# Editing an antibody Fv against an RNA polymerase alpha C-terminal domain protein

The starting design was an antibody Fv, a pair of heavy and light variable domains, modelled against an RNA polymerase alpha subunit C-terminal domain-containing protein from Leptolyngbyales. All structures and outcomes here were computed, so statements about binding describe the quality of a predicted interface and rest on no experiment.

Target sequence: MNNPVHPLLQTTAIEALELSMQAHGFLKRSQIHTIADLLNYTQEDLRILDPSSAHEVITALHERLGIALPQAAGDLDDQMA

Starting design: VH: QVQLQESGPGLVKPSETLSLTCTVSGFSVSGYKWHWVRQAPGKGLEWLGVILINGETKYNTPFTSRLTISVDTSKNQFSLKLSSVTAADTAVYYCARDRAPGLDHWGQGTLVTVSS VL: EIVLTQSPDFQSVTPKEKVTITCRASQSVGKILHWYQQKPDQSPKLLIKHASALESGIPSRFSGSGSGTDFTLTINSLEAEDAATYYCQQLIDGPSTFGQGTKLEIK

The two are predicted to dock like this:
Amino acid sequence: MNNPVHPLLQTTAIEALELSMQAHGFLKRSQIHTIADLLNYTQEDLRILDPSSAHEVITALHERLGIALPQAAGDLDDQMA
Amino acid sequence: QVQLQESGPGLVKPSETLSLTCTVSGFSVSGYKWHWVRQAPGKGLEWLGVILINGETKYNTPFTSRLTISVDTSKNQFSLKLSSVTAADTAVYYCARDRAPGLDHWGQGTLVTVSS
Amino acid sequence: EIVLTQSPDFQSVTPKEKVTITCRASQSVGKILHWYQQKPDQSPKLLIKHASALESGIPSRFSGSGSGTDFTLTINSLEAEDAATYYCQQLIDGPSTFGQGTKLEIK
């Protein structure tokens, strides 16, 4: 199946990622409650905000939901255009 | 291009409700968090509140009883209502987009004067 | 409420000099601290997000550093167009707050 990420996954709560307590706490403190919130971030944003949790979050998105965050902010702008 | 434009009455009487609308163009209002920030003449920036992607709102503590932020997806707008205004509510009001995080787009601001 | 205290409130500066503005938070905000520039009669403009990440289109003479409670905005060779008021903002769980602002004027 080569479909893009389904819009329903974008409204899914971050609990679906089954993260460690540390990584889950990082997302909650950052006001990231849904996958839609998280999709506004780049990999670089997460690494700057919490280097110890960033890899876990990025990996969980990819492995559990098939989602790859952009590496940097320029990639987000390209996708929105 | 993303543009934000505040609109509403420039003059509001004391005790009445200040009502502003932010019209969003270039992007859907549904994909982001949206903030209201104000600035009294000659003063600094004051954060008022935010509406989250899921529709939940958070308000600055002094405003929790008076402030309502809402979204109208059919018009691609979000709005602010501030009840029981006084002269202390006279300010330039800005709407702003929050993306990853940070207020990366701002409206041009609209002055609201509270006066008899 | 997290109080952000900027220093200095005001500074008159000479072009080409290095300018440093500080922001201190009353409790840790991690790296969730942003810097804005506001020129007279204009809306604020995002300069730096996450304490240190330069926003697209912002000149490289601007930089930010810090984590936790102590943050710095640096302008490494001031230009005349940098005359503005600068604000820090925290945006973690709870109400967001801004610093009181730092006004820079050119001599």

Residues are numbered sequentially along each chain, without an antibody numbering scheme, and antibody residues are labelled heavy or light.

In the starting model, heavy Gly31 and Tyr32 in CDR-H1 met target Asn40, while heavy Phe27 and Tyr32 lay against target Met80. Heavy Lys33 and Lys58 hydrogen-bonded to target Gln31, and heavy Ile53 in CDR-H2 covered target Ala36 and Asp37. In CDR-H3, heavy Arg99 reached target Asn40, Leu76 and Asp77, and heavy Ala100 and Pro101 rested on target Tyr41.

Light Lys31, Lys49 and His50 shared a helical patch formed by target Asp45, Ile48 and Leu49. Light Ile32 touched target Ser30, and light Asp93 met target Arg29. This design served as the first running best.

## Round 1: heavy R99F

Heavy R99F brought a large predicted loss. The arginine had lain against target Asn40 and Leu76, hydrogen-bonded to the Leu76 backbone and formed a salt bridge with target Asp77. Phenylalanine offers bulk but neither charge nor a side-chain hydrogen-bond donor, which may explain the result. The variant could not be placed reliably, so its new contacts were unknown, and the edit was dropped.

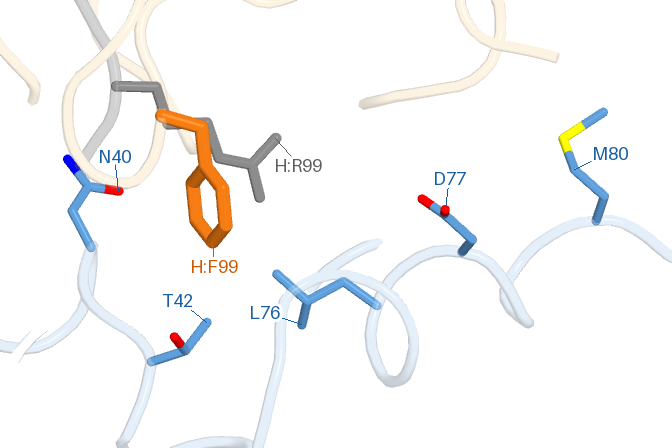
Heavy R99F, with the old side chain in gray, the new one in orange, and target Asn40, Thr42, Leu76, Asp77 and Met80 in blue. Only one of the repeated predictions is pictured each time, with dashes for its possible hydrogen bonds; the text goes by what most predictions agree on, which may be fewer bonds.

## Round 2: light K31L

Light K31L ranked far worse than the starting design, which remained the running best. This CDR-L1 lysine had leaned on target Ile48. Leucine might seem a natural partner for an isoleucine, yet the variant gave no dependable model of the complex. Lysine's longer reach or its charge may have mattered, though the original contact alone did not explain the loss.

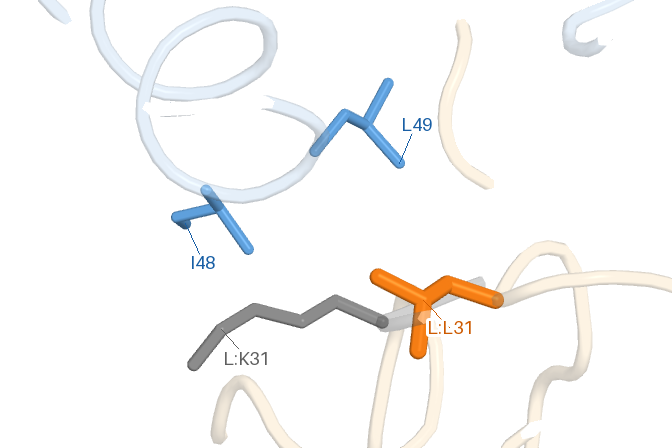
Light K31L beside target Ile48 and Leu49.

## Round 3: heavy G102P + light L91N

With heavy G102P + light L91N, predicted affinity fell sharply, and the pair was set aside. Neither original residue had held a steady contact with the target, and the variant's position was uncertain. Proline restricts the backbone far more than glycine does and could have distorted CDR-H3, but this round could not separate that effect from the change in CDR-L3.

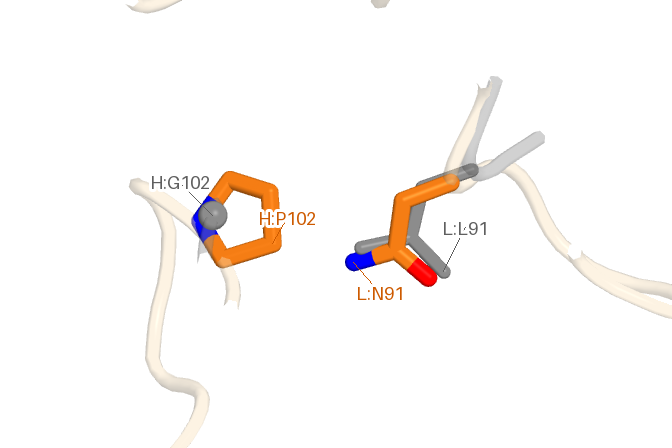
Heavy G102P + light L91N laid onto the earlier design's pose, with no target residue near enough to draw.

## Round 4: heavy L52F

Heavy L52F gave a predicted gain and became the running best. The CDR-H2 leucine had only grazed target Gln31 and His33, whereas phenylalanine settled against both of these loop residues. A broad, flat ring suits the planar amide of glutamine and the ring of histidine, so the gain probably came from fuller contact with a surface already within reach.

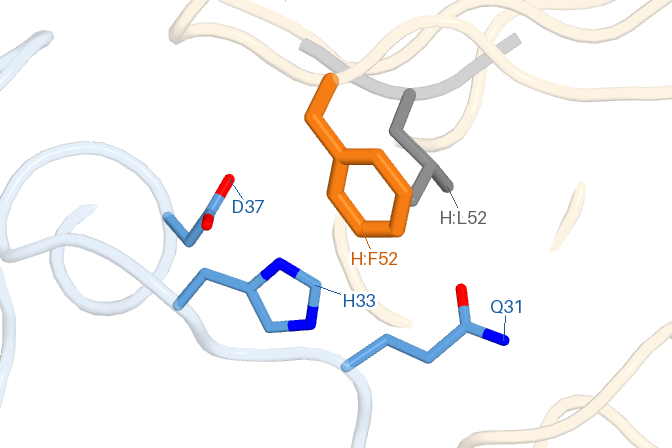
Heavy L52F with target Gln31, His33 and Asp37.

## Round 5: heavy N54D + light L91N

Heavy N54D + light L91N ranked better, and both edits were carried forward alongside heavy Phe52. Heavy Asp54 sat against target Thr34, as the asparagine had. In the running best, light Leu91 had made a backbone hydrogen bond to target Gln31, and asparagine kept that bond while adding one through its side chain.

Amides pair well because each can both donate and accept hydrogen bonds. That made the new bond a plausible source of the gain, although neither edit was tested alone. The result also showed that light Asn91, part of the loss in round 3, could be accommodated in a different setting.

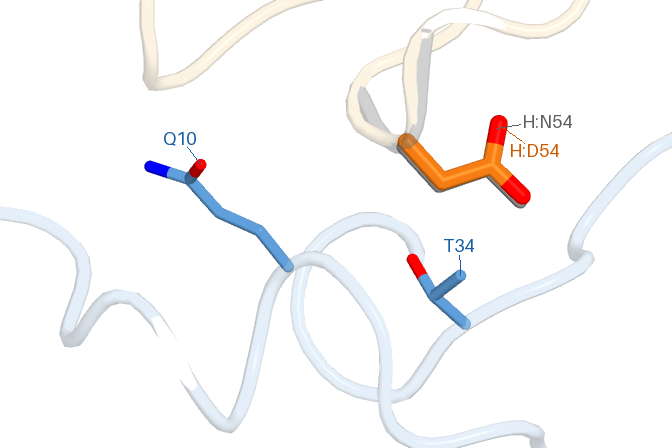
Heavy N54D near target Gln10 and Thr34.

## Round 6: heavy R99T

Heavy R99T was predicted to be severely damaging and was not kept. In the running best, the arginine lay along target Asn40 and Leu76, now without its earlier salt bridge. No trustworthy placement emerged with threonine. Its short, branched side chain probably could not span the same surface, suggesting that arginine's value went beyond any one charge pair.

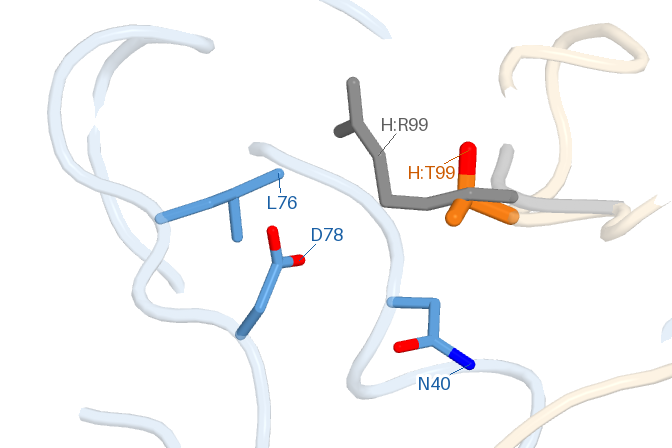
Heavy R99T laid onto the earlier design's pose, with target Asn40, Leu76 and Asp78.

## Round 7: heavy R97Y

Predicted affinity fell steeply with heavy R97Y, leaving the running best unchanged. Heavy Arg97, at the base of CDR-H3, had formed a salt bridge with target Asp78 in that design. The neutral tyrosine found no lasting contact to replace it. Losing the charge pair was a likely cause, though an arginine in this location may also help support the loop.

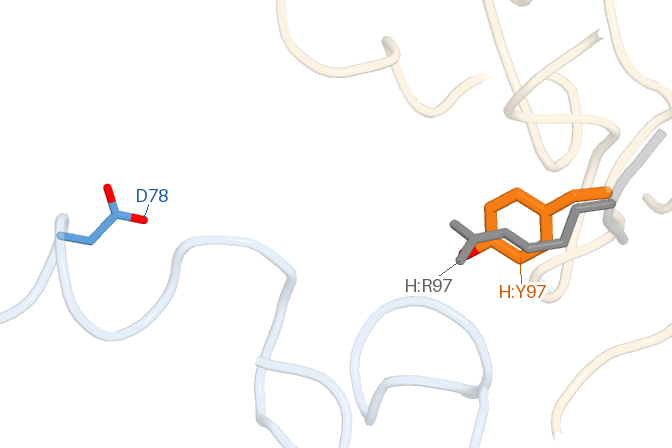
Heavy R97Y and target Asp78.

## Round 8: heavy S28G

Heavy S28G was predicted to be tolerated, ranking about level with the running best, and was not adopted. The CDR-H1 serine had shared a backbone-to-backbone hydrogen bond with target Gln79, while glycine merely brushed target Asn2. Heavy Tyr32 also lost its hydrogen bond to the target Gln79 backbone. These bonds near the target's C-terminus apparently contributed little.

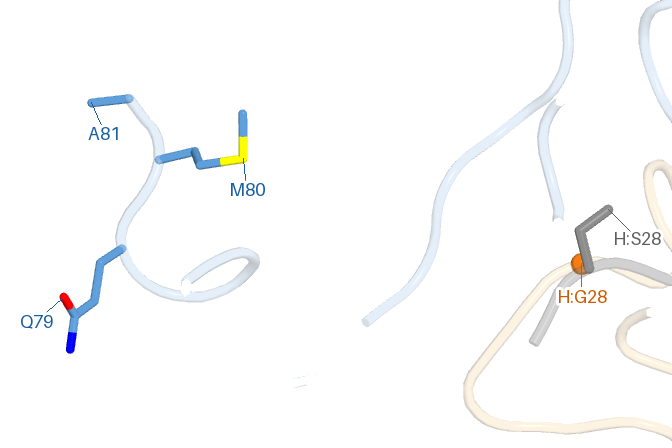
Heavy S28G alongside target Gln79, Met80 and Ala81.

## Round 9: heavy A100F

Heavy A100F ranked far worse and was discarded. The alanine had fitted its methyl group against target Tyr41. A phenylalanine could in principle stack with that tyrosine, but the variant's binding arrangement was left unresolved. One reasonable inference was that this part of CDR-H3 had room only for a small side chain.

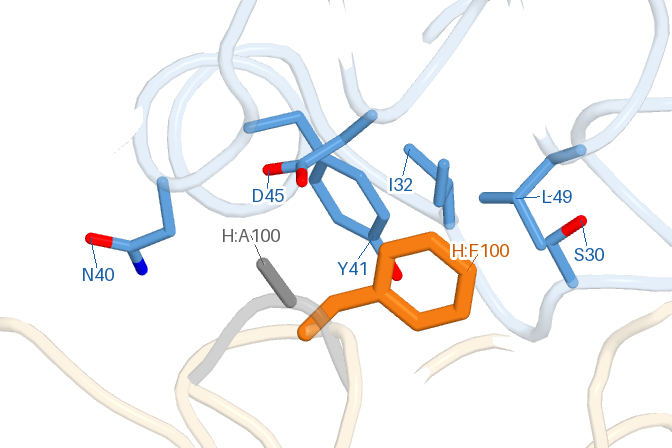
Heavy A100F laid onto the earlier design's pose, among target Ser30, Ile32, Asn40, Tyr41, Asp45 and Leu49.

## Round 10: heavy F52G + heavy I53V

A large predicted loss followed heavy F52G + heavy I53V, and neither edit was retained. Glycine gave up the ring's contacts with target Gln31 and His33. Valine still touched target Gln10 and Ala36 but no longer reached Asp37.

The effects extended to the other chain, where light Asn91 lost its hydrogen bonds to target Gln31 and light Asp93 no longer rested against target Arg29. Trimming these neighbouring CDR-H2 side chains seemed to loosen the wider interface, though each edit's share was unknown.

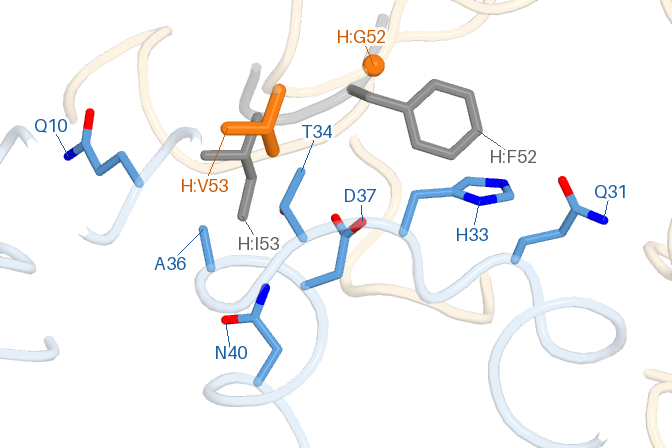
Heavy F52G + heavy I53V with target Gln10, Gln31, His33, Thr34, Ala36, Asp37 and Asn40.

## Round 11: heavy S30W + heavy R97H

Heavy S30W + heavy R97H was predicted to be strongly damaging, so the running best stood. Heavy Ser30 had scarcely reached target Gln10, whereas tryptophan lay against target Val5 and Gln10 and hydrogen-bonded to the latter. Histidine, shorter than arginine and mostly uncharged, lost the salt bridge to target Asp78. The bond from heavy Tyr32 to target Gln79 also disappeared.

Round 7 made the removal of heavy Arg97 the likelier cause. Whatever the tryptophan's new contacts were worth, they did not rescue the pair.

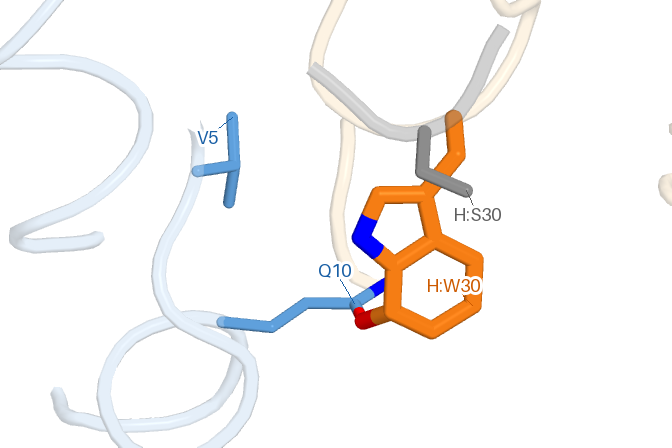
Heavy S30W next to target Val5 and Gln10.

## Round 12: heavy S30Y + light D93L

Heavy S30Y + light D93L ranked far below the running best and went no further. Heavy Ser30 had made only glancing contact with target Gln10, while light Asp93 had nestled against target Arg29, their backbones hydrogen-bonded. The variant could not be positioned with confidence. Leucine may have removed a favorable negative charge near that arginine, or tyrosine may have crowded CDR-H1.

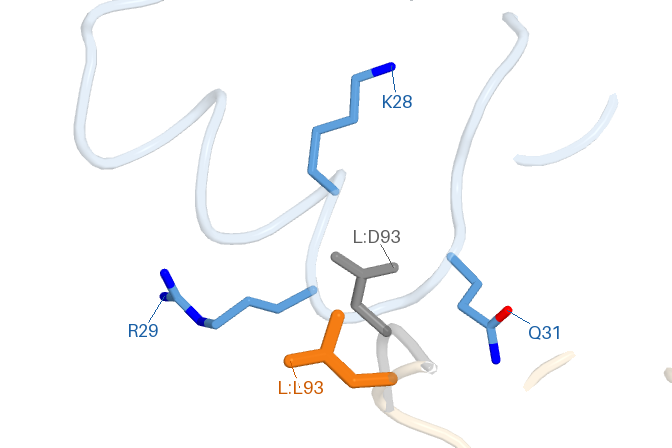
Light D93L laid onto the earlier design's pose, with target Lys28, Arg29 and Gln31.

## Round 13: heavy F52S + light K31M

For heavy F52S + light K31M, the predicted loss was large, and both edits were dropped. Heavy Phe52 had covered target Gln31 and His33, and light Lys31 had met target Ile48. No reliable complex was available to show new contacts. Serine lacks the ring's surface, and methionine keeps much of lysine's length without its charge, so either edit could have contributed.

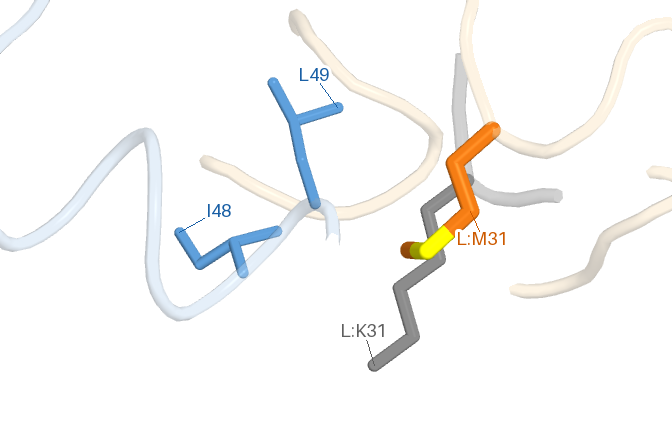
Light K31M beside target Ile48 and Leu49.

## Round 14: heavy F52Y + heavy A100T

Predicted affinity fell a long way with heavy F52Y + heavy A100T, and the pair was rejected. Locally, little seemed amiss: tyrosine stayed against target Gln31 and His33 and added a hydrogen bond to Gln31, while threonine still met target Tyr41. Elsewhere, light Asn91 lost its side-chain bond to target Gln31, and heavy Tyr32 lost its bond to target Gln79.

The new tyrosine hydroxyl may have competed with light Asn91 for the glutamine. Alternatively, threonine may have been too bulky, in keeping with round 9.

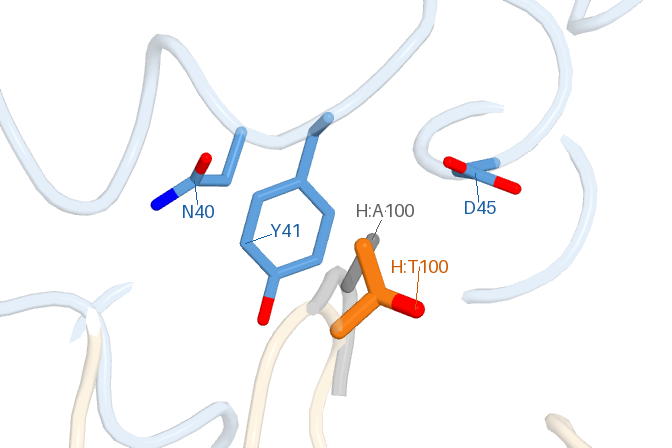
Heavy A100T with target Asn40, Tyr41 and Asp45.

## Round 15: heavy P101G

Heavy P101G was predicted to be advantageous and joined the running best. By this stage the proline only skimmed target Tyr41, and glycine did the same. The hydrogen bond from heavy Tyr32 to target Gln79 was lost, again appearing dispensable. The contacts did not explain the gain, though a more flexible backbone may have let CDR-H3 sit with less strain.

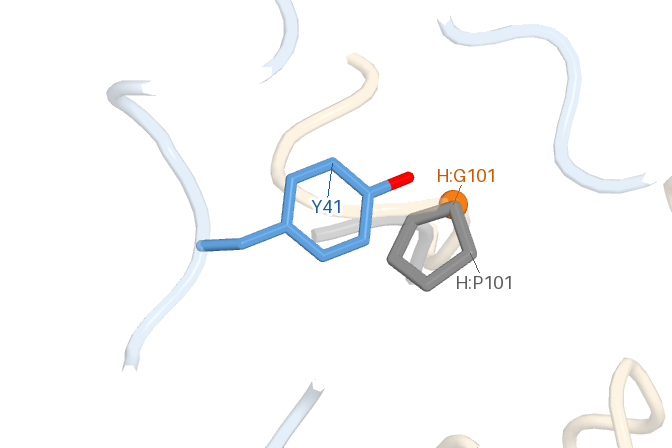
Heavy P101G and target Tyr41.

## Round 16: heavy R99N

Heavy R99N ranked far worse than the new running best and was not carried forward. Arginine had rested on target Asn40, but asparagine held no steady contact, and the antibody shifted on the target. Light Lys31 left target Ile48, light Lys49 lost its salt bridge to target Asp45, and light Ile92 lost its backbone hydrogen bond to target Gln31.

Aromatic, branched and amide replacements had now all fared poorly, suggesting that the long, flexible, charged arginine helped set the position of the whole Fv.

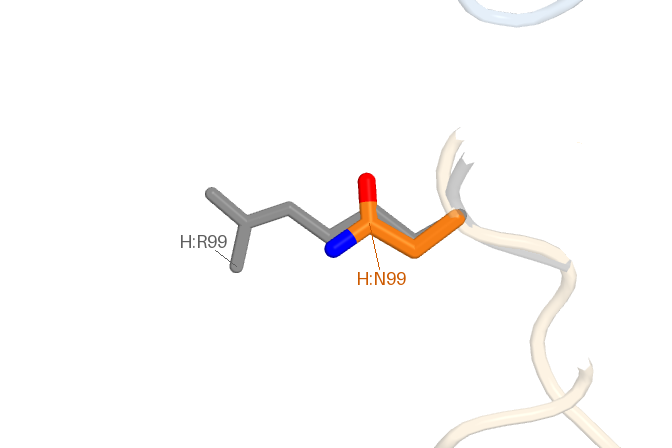
Heavy R99N with the old binder laid onto the new pose and no target residue near enough to draw.

## Round 17: heavy F52D + light K31T

Heavy F52D + light K31T produced a large predicted loss, and the running best was retained. In place of a ring against target Gln31 and His33, aspartate put a negative charge close to target Asp37. Light Lys31 had contacted target Ile48 and Leu49, whereas threonine only brushed target Arg29.

The antibody moved, with heavy Phe27 meeting target Leu76, heavy Arg99 pairing with target Asp45, and heavy Ala100 making a backbone bond to target Asn40. In exchange, heavy Gly31 and Tyr32 lost their contacts with target Asn40, and heavy Lys33 lost its bond to target Gln31. Charge repulsion and lost packing could both have driven the shift.

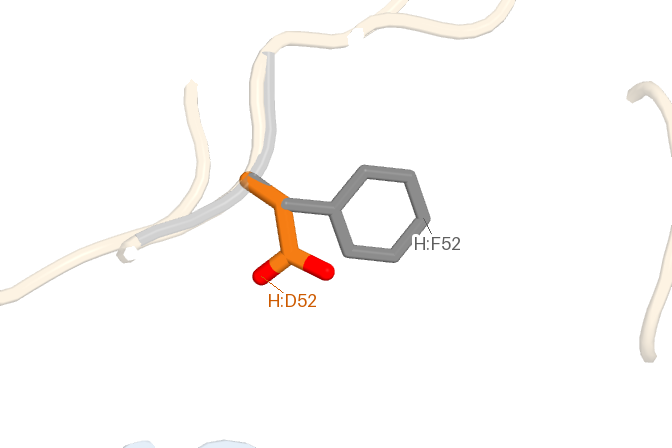
Heavy F52D with the old binder laid onto the new pose and no target residue within drawing range.

## The final design

The best design overall came from round 15 and carried heavy L52F + heavy N54D + heavy P101G + light L91N. It ranked far better than the starting design, and its interface was predicted with confidence.

Final design: VH: QVQLQESGPGLVKPSETLSLTCTVSGFSVSGYKWHWVRQAPGKGLEWLGVIFIDGETKYNTPFTSRLTISVDTSKNQFSLKLSSVTAADTAVYYCARDRAGGLDHWGQGTLVTVSS VL: EIVLTQSPDFQSVTPKEKVTITCRASQSVGKILHWYQQKPDQSPKLLIKHASALESGIPSRFSGSGSGTDFTLTINSLEAEDAATYYCQQNIDGPSTFGQGTKLEIK

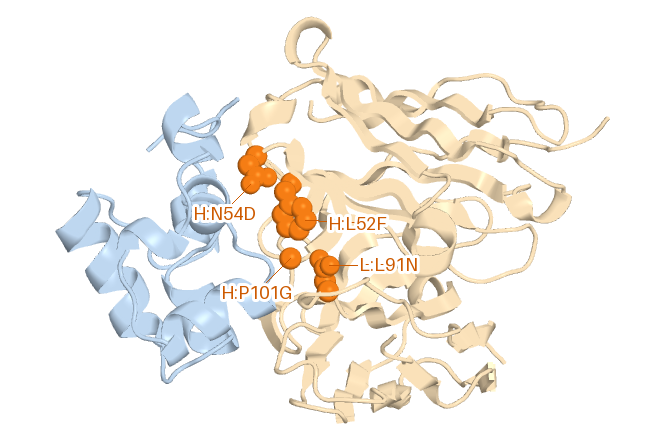
The whole final complex, with the target in pale blue, the binder in pale orange and side chains that differ from the start as orange spheres.

## What this target wants from a binder

The predictions favored holding the target's Gln31 and His33 loop from both chains. Heavy position 52 did best with phenylalanine, whose benefit was seen in isolation, while heavy Lys33, light Asn91 and the light Ile92 backbone supplied hydrogen bonds to target Gln31. Light Asn91 and heavy Asp54 were supported only as a pair. Nearby, target Asp37 was met by heavy Ile53 and the positive charge of heavy Lys33.

Around target Asn40 and Tyr41, the models preferred arginine at heavy 99, a small alanine at heavy 100 and glycine over proline at heavy 101. They also favored keeping heavy Arg97, although its salt bridge was not among the final contacts. On the light chain, the best design kept Lys31 against target Ile48 and Leu49, Lys49 paired with target Asp45, and Asp93 beside target Arg29.

The predictions argued most directly against replacing heavy Arg97 or Arg99, putting a large ring at heavy 100, or exchanging light Lys31 for leucine. Paired edits gave less certain warnings against small, acidic or hydroxyl-bearing residues at heavy 52 and proline at heavy 102. Hydrogen bonds to target Gln79 appeared expendable, and variants that gained new contacts while disturbing those around target Gln31 and Asn40 ranked poorly.